# A nanobody against Burkholderia immunity protein 70

The nanobody covers a patch of immunity protein 70, part of a Burkholderia polymorphic toxin system, where a strand runs into a helix. Around it lie the target's N-terminus, a loop bearing proline and tryptophan, and a serine-containing loop.

Target sequence: MSVGVRVGSIVDEVGASSFFNSFFSTIWGLLEPKGPGTKYPVVSSEFYEGSVSAQHVEKALEELRAIREELKNFPPTAVIWDYEDRSKQPPWGSDISSDITSMSNYFVSSTGRDLFDLLIEAFDDAKQNKSDVAIEEV

Starting nanobody: EVQLVESGGGLVQAGGSLRLSCVASGIDISKKLMAWYRQPPGNERDWVATIFGENIRYADSVKGRFTVSRDNAKNTLYLQMNSLEPEDTATYYCWDDEYDIWGQGTLVTVSS

The predicted pose of the binder on its target:
Amino acid sequence: MSVGVRVGSIVDEVGASSFFNSFFSTIWGLLEPKGPGTKYPVVSSEFYEGSVSAQHVEKALEELRAIREELKNFPPTAVIWDYEDRSKQPPWGSDISSDITSMSNYFVSSTGRDLFDLLIEAFDDAKQNKSDVAIEEV
Amino acid sequence: EVQLVESGGGLVQAGGSLRLSCVASGIDISKKLMAWYRQPPGNERDWVATIFGENIRYADSVKGRFTVSRDNAKNTLYLQMNSLEPEDTATYYCWDDEYDIWGQGTLVTVSS
Repeated sequence: MSVGVRVGSIVDEVGASSFFNSFFSTIWGLLEPKGPGTKYPVVSSEFYEGSVSAQHVEKALEELRAIREELKNFPPTAVIWDYEDRSKQPPWGSDISSDITSMSNYFVSSTGRDLFDLLIEAFDDAKQNKSDVAIEEV
Repeated sequence: EVQLVESGGGLVQAGGSLRLSCVASGIDISKKLMAWYRQPPGNERDWVATIFGENIRYADSVKGRFTVSRDNAKNTLYLQMNSLEPEDTATYYCWDDEYDIWGQGTLVTVSS
């Protein structure tokens, strides 16, 4: 199943749901030692569950920027593909491009975009338009 | 119900080319995360390439020689293999992430 991020009439494609789950799984496992949603609740819980209300969009932006900064401290081999099944690996295993230097630039969408850039731009648009942000099947 | 069927394997001399096909049924492969793997005789299955929408990645051992493409109208994933070497001898499999399914494989034998 492929998913994207909707703001109003615009949908930005992210890619396979397993891939997007790896983004959340990595946050949970590397950045939230007290459990999923405990440090970055808007991104790692509310957004993960399907949507972020317009009134929480600015908080989501703050969390995304902080998450991106923290992930610079982790090598690409630290990825957690599936939080609930730690035996699962990305299709490419440990064959990671030299251009990917940390978990902060590890995630690239199906359209070739840096996932953090994609999400931050979507949430910025939502902030300006006072819109919700939703995950949906594309 | 969901099936992947590889074809196009065969015997080829070193330096030659082959194009493998993976025809999907029961799923729409457009924009899906899919991959090619290969299993050399007597060895484990190795990752060859991944296609994820427009994002395509290759194992170092095949970069510049192999190309993945997708024909959405035919619901078919391709692996174009050029400049084949005896080390490329393997059974080649396609894989779908959504259903975690594999094709039956197609044998490629590269003779020196």

Numbering is sequential along each chain, not by an antibody scheme. All structures and outcomes here are predictions, and experiments might show different effects on binding.

At the start, the binder's Leu33, Trp47, Thr50, Arg57 and Trp95 gather around target Pro91 and Trp92, while its Phe52 covers the strand-to-helix junction. Polar links include binder Lys31 to target Glu13 and binder Asp97 to target Ser18. Each mutant is compared with the parent, the best design up to that point.

## 1. S30E+I56L

This pair comes out ahead in the prediction and becomes the parent. Neither position, in CDR1 and CDR2 respectively, touches the target steadily before or after. The binder's Asn55 gains a hydrogen bond to the backbone of target Val108, suggesting an indirect effect that cannot be assigned to either mutation.

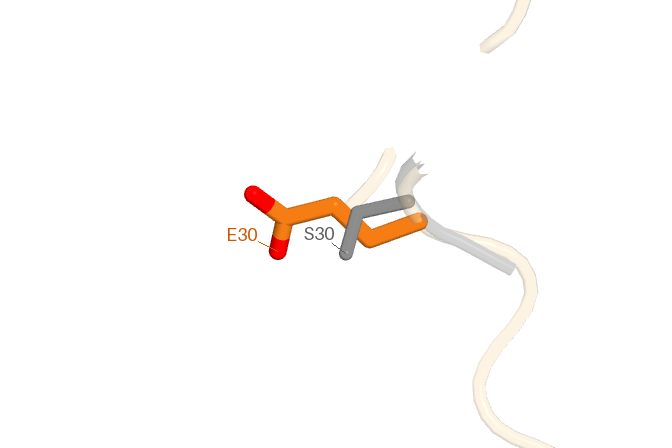
S30E, with no target residue near enough to draw; close-ups show old side chains in gray, new ones in orange and target residues in blue. Throughout, dashed lines are the polar contacts of just the one model drawn; the discussion ignores those that don't recur across predictions.

## 2. D28S

D28S performs about the same in silico, so the parent stays. Neither aspartate nor serine at this CDR1 position makes lasting contact with the target, which probably explains why the charge matters little.

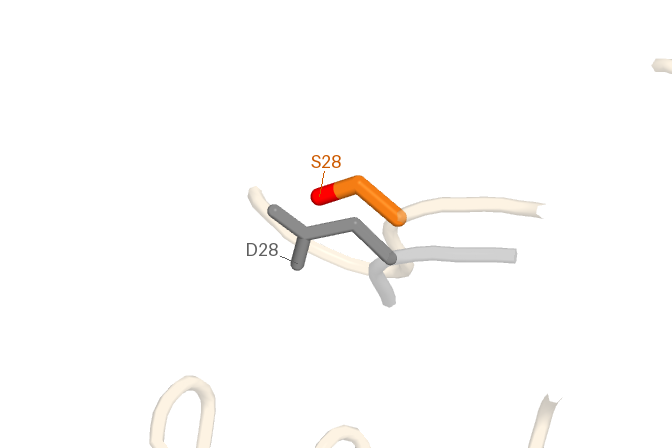
D28S, with no target residue within drawing distance.

## 3. D97N

With D97N, the design falls far behind in the prediction. In CDR3, the parent's Asp97 hydrogen-bonds to target Ser18; the mutant has no reliable pose. Asparagine is similar in size and can also hydrogen-bond, so the charged carboxylate, a stronger acceptor, may be what counts.

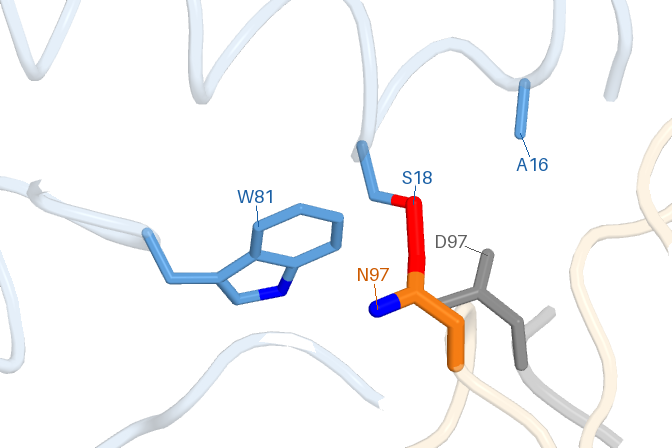
D97N beside target Ala16, Ser18 and Trp81.

## 4. E98H

E98H is expected to reduce affinity sharply. The parent's Glu98, in CDR3, only grazes target Met1, yet histidine leaves the binder without a trustworthy placement. So slight a contact does not explain the loss, though an acid may suit the nearby N-terminus.

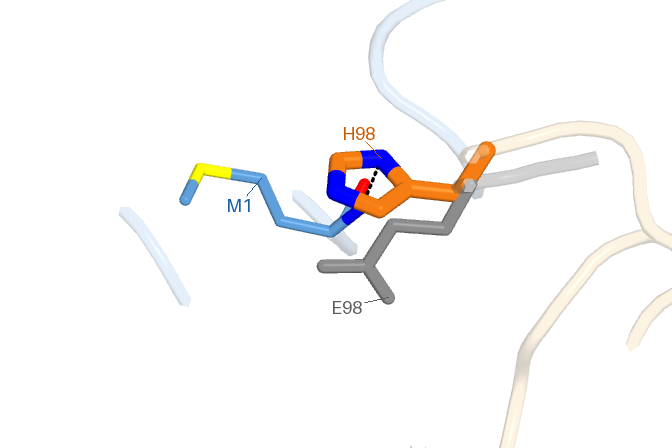
E98H near target Met1.

## 5. R57I+A59I

These CDR2 mutations together underperform in silico. In the parent, Arg57 lies against target Trp92 and Ala59 brushes target Asp95. The mutant docks differently, with Ile57 against target Trp28 and Tyr48, and Ile59 just reaching target Glu84. Losing the arginine-tryptophan packing could contribute, but the two effects are entangled.

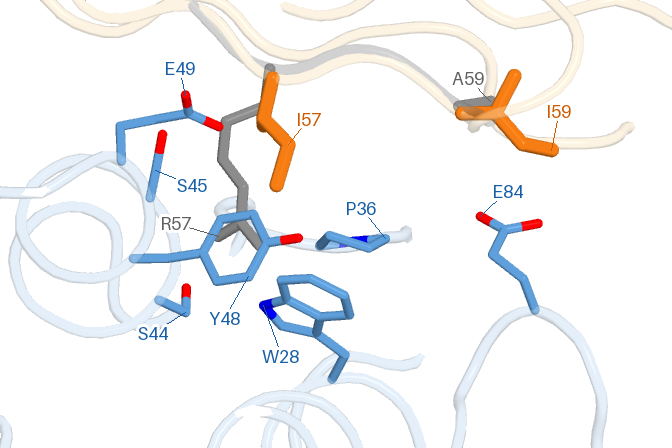
R57I+A59I with the old binder overlaid on the new pose, near target Trp28, Tyr48 and Glu84.

## 6. T50K+N55V

This CDR2 pair comes out far behind in the prediction, with no dependable pose. In the parent, Thr50 rests on target Trp92, while Asn55 hydrogen-bonds to the backbone of target Val108, Ser109 and Ser110. Lysine brings a long, charged chain to an aromatic surface, and valine's side chain cannot hydrogen-bond; either could be responsible.

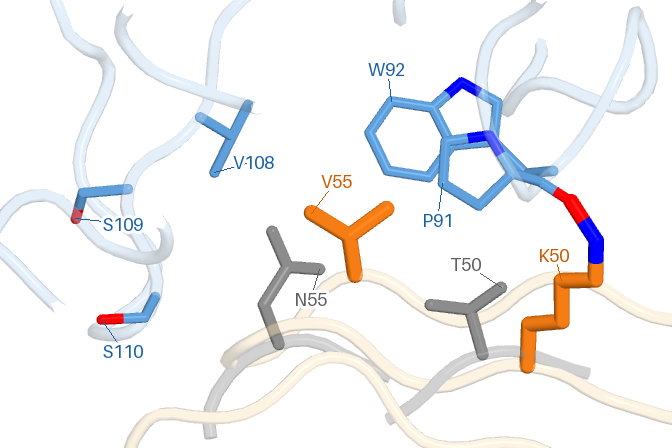
T50K+N55V with target Pro91, Trp92 and Val108 to Ser110.

## 7. T50S

T50S underperforms badly in silico, and the binder cannot be placed with confidence. Serine keeps threonine's hydroxyl but lacks its methyl group. That methyl plausibly supports the packing on target Trp92, or the local shape of CDR2.

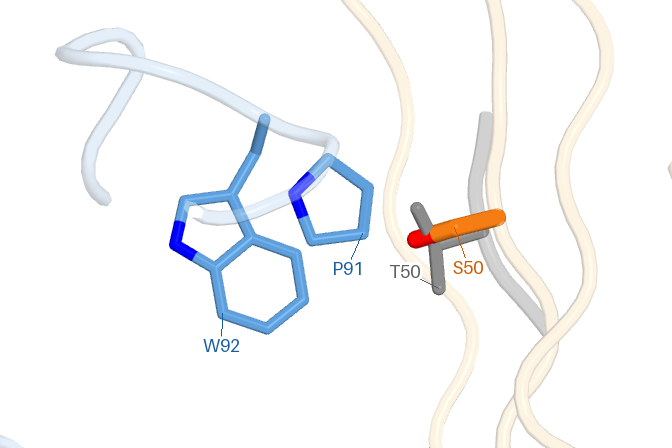
T50S next to target Pro91 and Trp92.

## 8. K32A

K32A is expected to enhance affinity and is carried forward. Lys32 in CDR1 makes only glancing contact with target Met1, and alanine makes no steady contact. Its neighbor Lys31 now packs against target Ser2, so removing a long, positive side chain may let the loop settle closer.

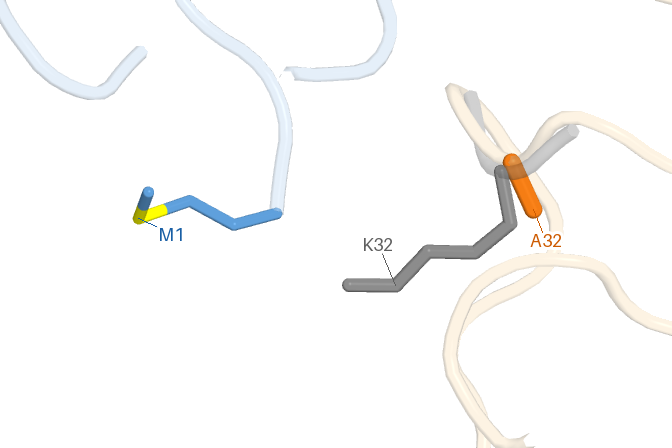
K32A near target Met1.

## 9. K31V

A large drop in affinity is predicted for K31V. The parent's Lys31 lies along target Ser2 and the acidic Glu13, whereas the mutant finds no convincing pose. Valine has neither lysine's reach nor its complementary charge, and both probably matter.

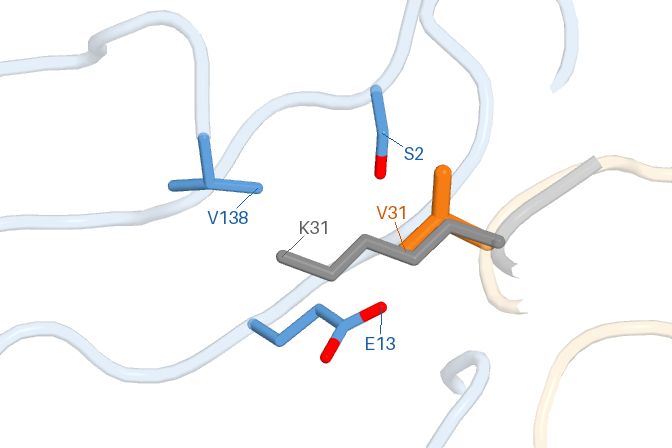
K31V with target Ser2, Glu13 and Val138.

## 10. F52N

F52N lands far behind the parent in the prediction. Phe52 in CDR2 packs against target Gly15, Ala16, Phe19, Ser109 and Ser110; asparagine only skims most of these. Binder Thr50 gains contact with target Pro91, but a short polar group seems a poor filler for this largely nonpolar patch.

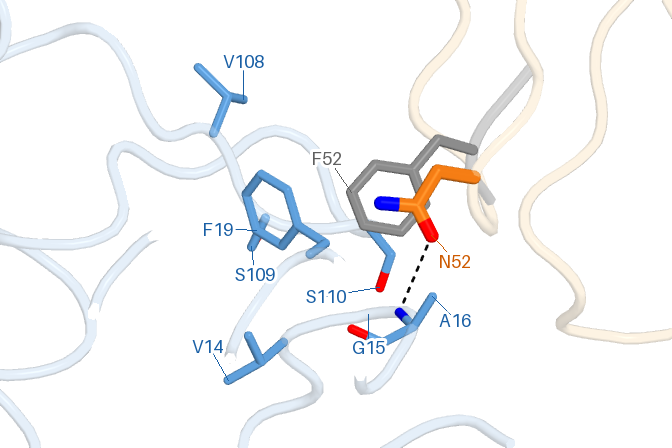
F52N facing target Gly15, Ala16, Phe19 and Ser110.

## 11. A59I

On its own, A59I underperforms in silico. Alanine's light touch on target Asp95 becomes full packing with isoleucine. More contact need not help: a hydrophobic group may crowd the carboxylate or shield it from water without offering a polar partner.

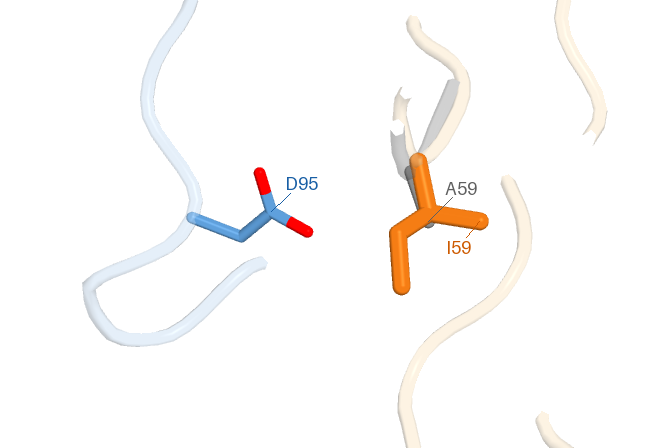
A59I beside target Asp95.

## 12. G53N

G53N is expected to reduce affinity greatly. Gly53 in CDR2 just meets target Ser110, and the asparagine mutant has no credible pose. There may be no room for a side chain, or the turn may need backbone angles that favor glycine.

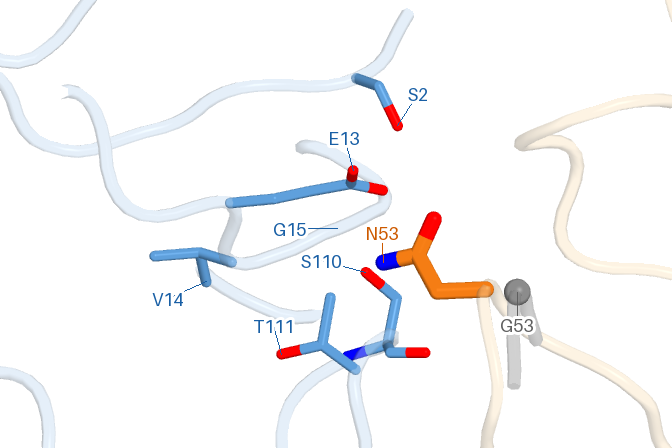
G53N overlaid on the parent's pose, near target Glu13, Gly15, Ser110 and Thr111.

## 13. F52M

F52M comes out far ahead in the prediction and becomes the parent. Methionine keeps the packing on target Gly15, Ala16, Phe19 and Ser110, though not Ser109. Binder Lys31 stops packing on target Glu13 but has a salt bridge to it. These contacts do not explain the gain; perhaps a flexible chain fits the patch better than a rigid ring.

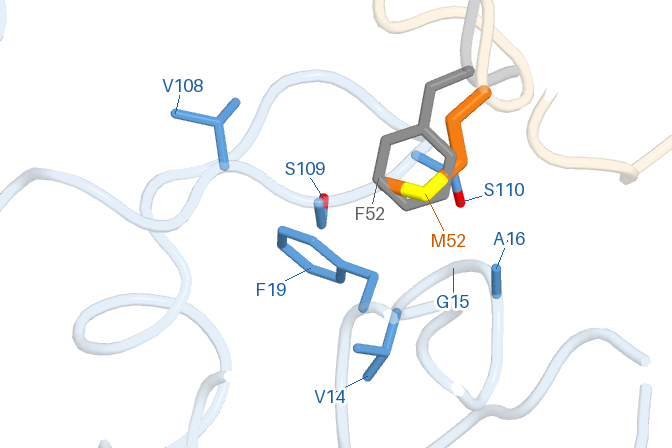
F52M against target Gly15, Ala16, Phe19 and Ser110.

## 14. D97H

With D97H, the design underperforms severely in silico. The parent's hydrogen bond from Asp97 to target Ser18 gives way to an uncertain pose. Histidine, like asparagine, is polar but lacks negative charge, strengthening the inference that this site prefers a carboxylate.

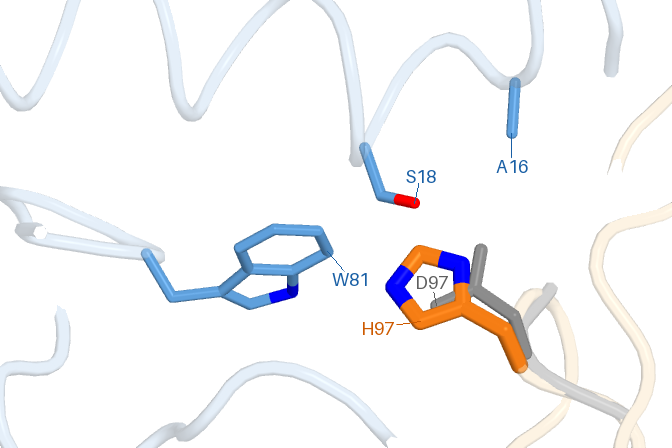
D97H overlaid on the parent's pose, with target Ala16, Ser18 and Trp81.

## 15. M52L

M52L is expected to lower affinity substantially. Leucine packs on the same target residues as methionine, but things shift elsewhere. Binder Lys31 trades its salt bridge to target Glu13 for simple packing and leaves target Val138, while binder Asn55 loses its hydrogen bond to target Ser109. The branched side chain may seat the loops differently, so hydrophobicity alone seems insufficient.

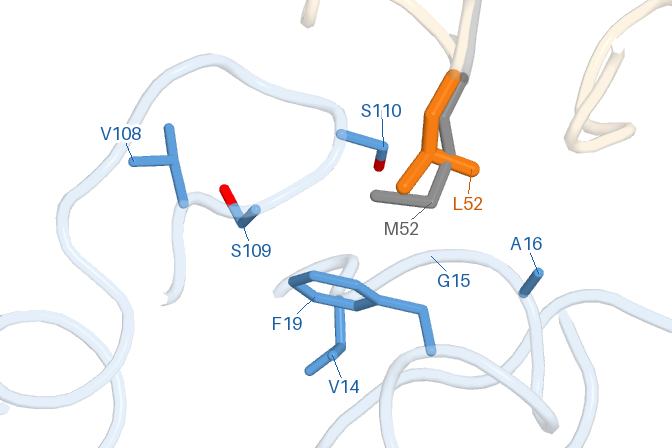
M52L against target Gly15, Ala16, Phe19 and Ser110.

## 16. L33Q+A59L

The prediction puts this pair behind the parent. Leu33 in CDR1 packs on target Ala16 and Pro91, whereas glutamine only brushes these and their neighbors. Leu59 presses on target Asp95, as isoleucine did. Binder Lys31 loses target Val138, and binder Asp60 no longer sits near the like-charged Asp95. Looser packing at 33 or bulk at 59 could each outweigh that relief.

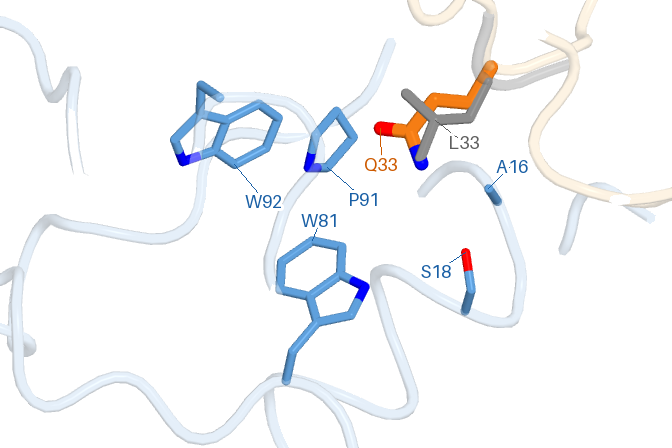
L33Q among target Ala16, Ser18, Trp81, Pro91 and Trp92.

## 17. L33Y

L33Y underperforms in silico. Tyrosine keeps leucine's packing on target Ala16 and Pro91 and adds Trp81, but binder Lys31 again loses target Val138. The larger ring may nudge CDR1 out of position.

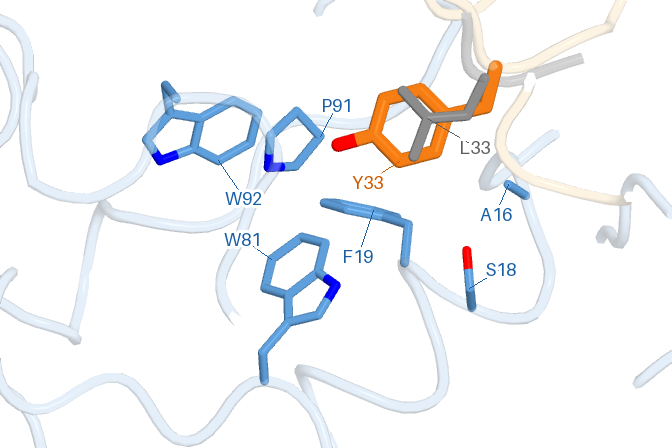
L33Y with target Ala16, Trp81 and Pro91.

## 18. T50V+N55D

Together, T50V and N55D are expected to reduce affinity by a wide margin. Val50 keeps target Trp92 and adds Pro91, which binder Trp47 loses. Asp55 only grazes target Val108 to Ser110, without Asn55's hydrogen bonds. Aspartate's side chain cannot donate to backbone carbonyls, a plausible cause, though neither mutation is tested alone.

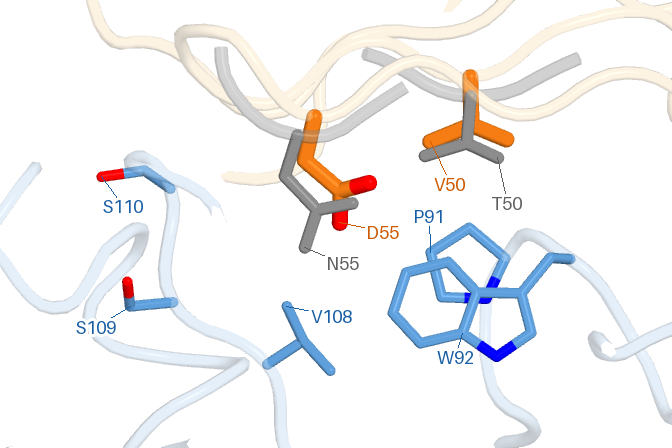
T50V+N55D with target Pro91, Trp92 and Val108 to Ser110.

## What the target wants

The best design is the mutant from trial 13, carrying S30E+K32A+F52M+I56L. It comes out far ahead of the start in the prediction, with a confidently modelled interface.

Final nanobody: EVQLVESGGGLVQAGGSLRLSCVASGIDIEKALMAWYRQPPGNERDWVATIMGENLRYADSVKGRFTVSRDNAKNTLYLQMNSLEPEDTATYYCWDDEYDIWGQGTLVTVSS

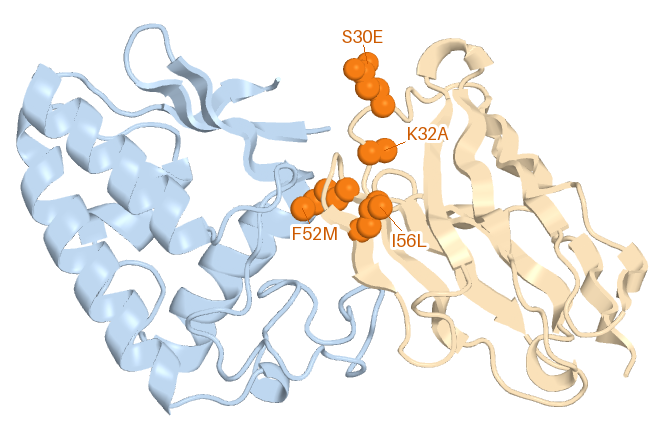
The final complex, with the target pale blue, the binder pale orange and side chains that differ from the start as orange spheres.

The predictions favor a closely fitted nonpolar center. Binder Met52, flexible and unbranched, suits target Gly15, Ala16 and Phe19 better than phenylalanine, leucine or asparagine. Binder Leu33 and Thr50 supply modestly sized packing on target Pro91 and Trp92, joined by Tyr37, Trp47 and Trp95, which are never varied, and Arg57, which is never changed alone.

Around that center, they favor specific polar partners on the binder: Lys31 for target Glu13, Asp97 for target Ser18, Glu98 near target Met1, and probably Asn55 for the backbone of target Val108 to Ser110. Small residues are preferred at binder positions 32, 53 and 59. The predictions argue against removing those charges, trimming Thr50, enlarging Leu33 or Gly53, and pressing hydrophobic bulk against target Asp95, even where a mutation adds contact.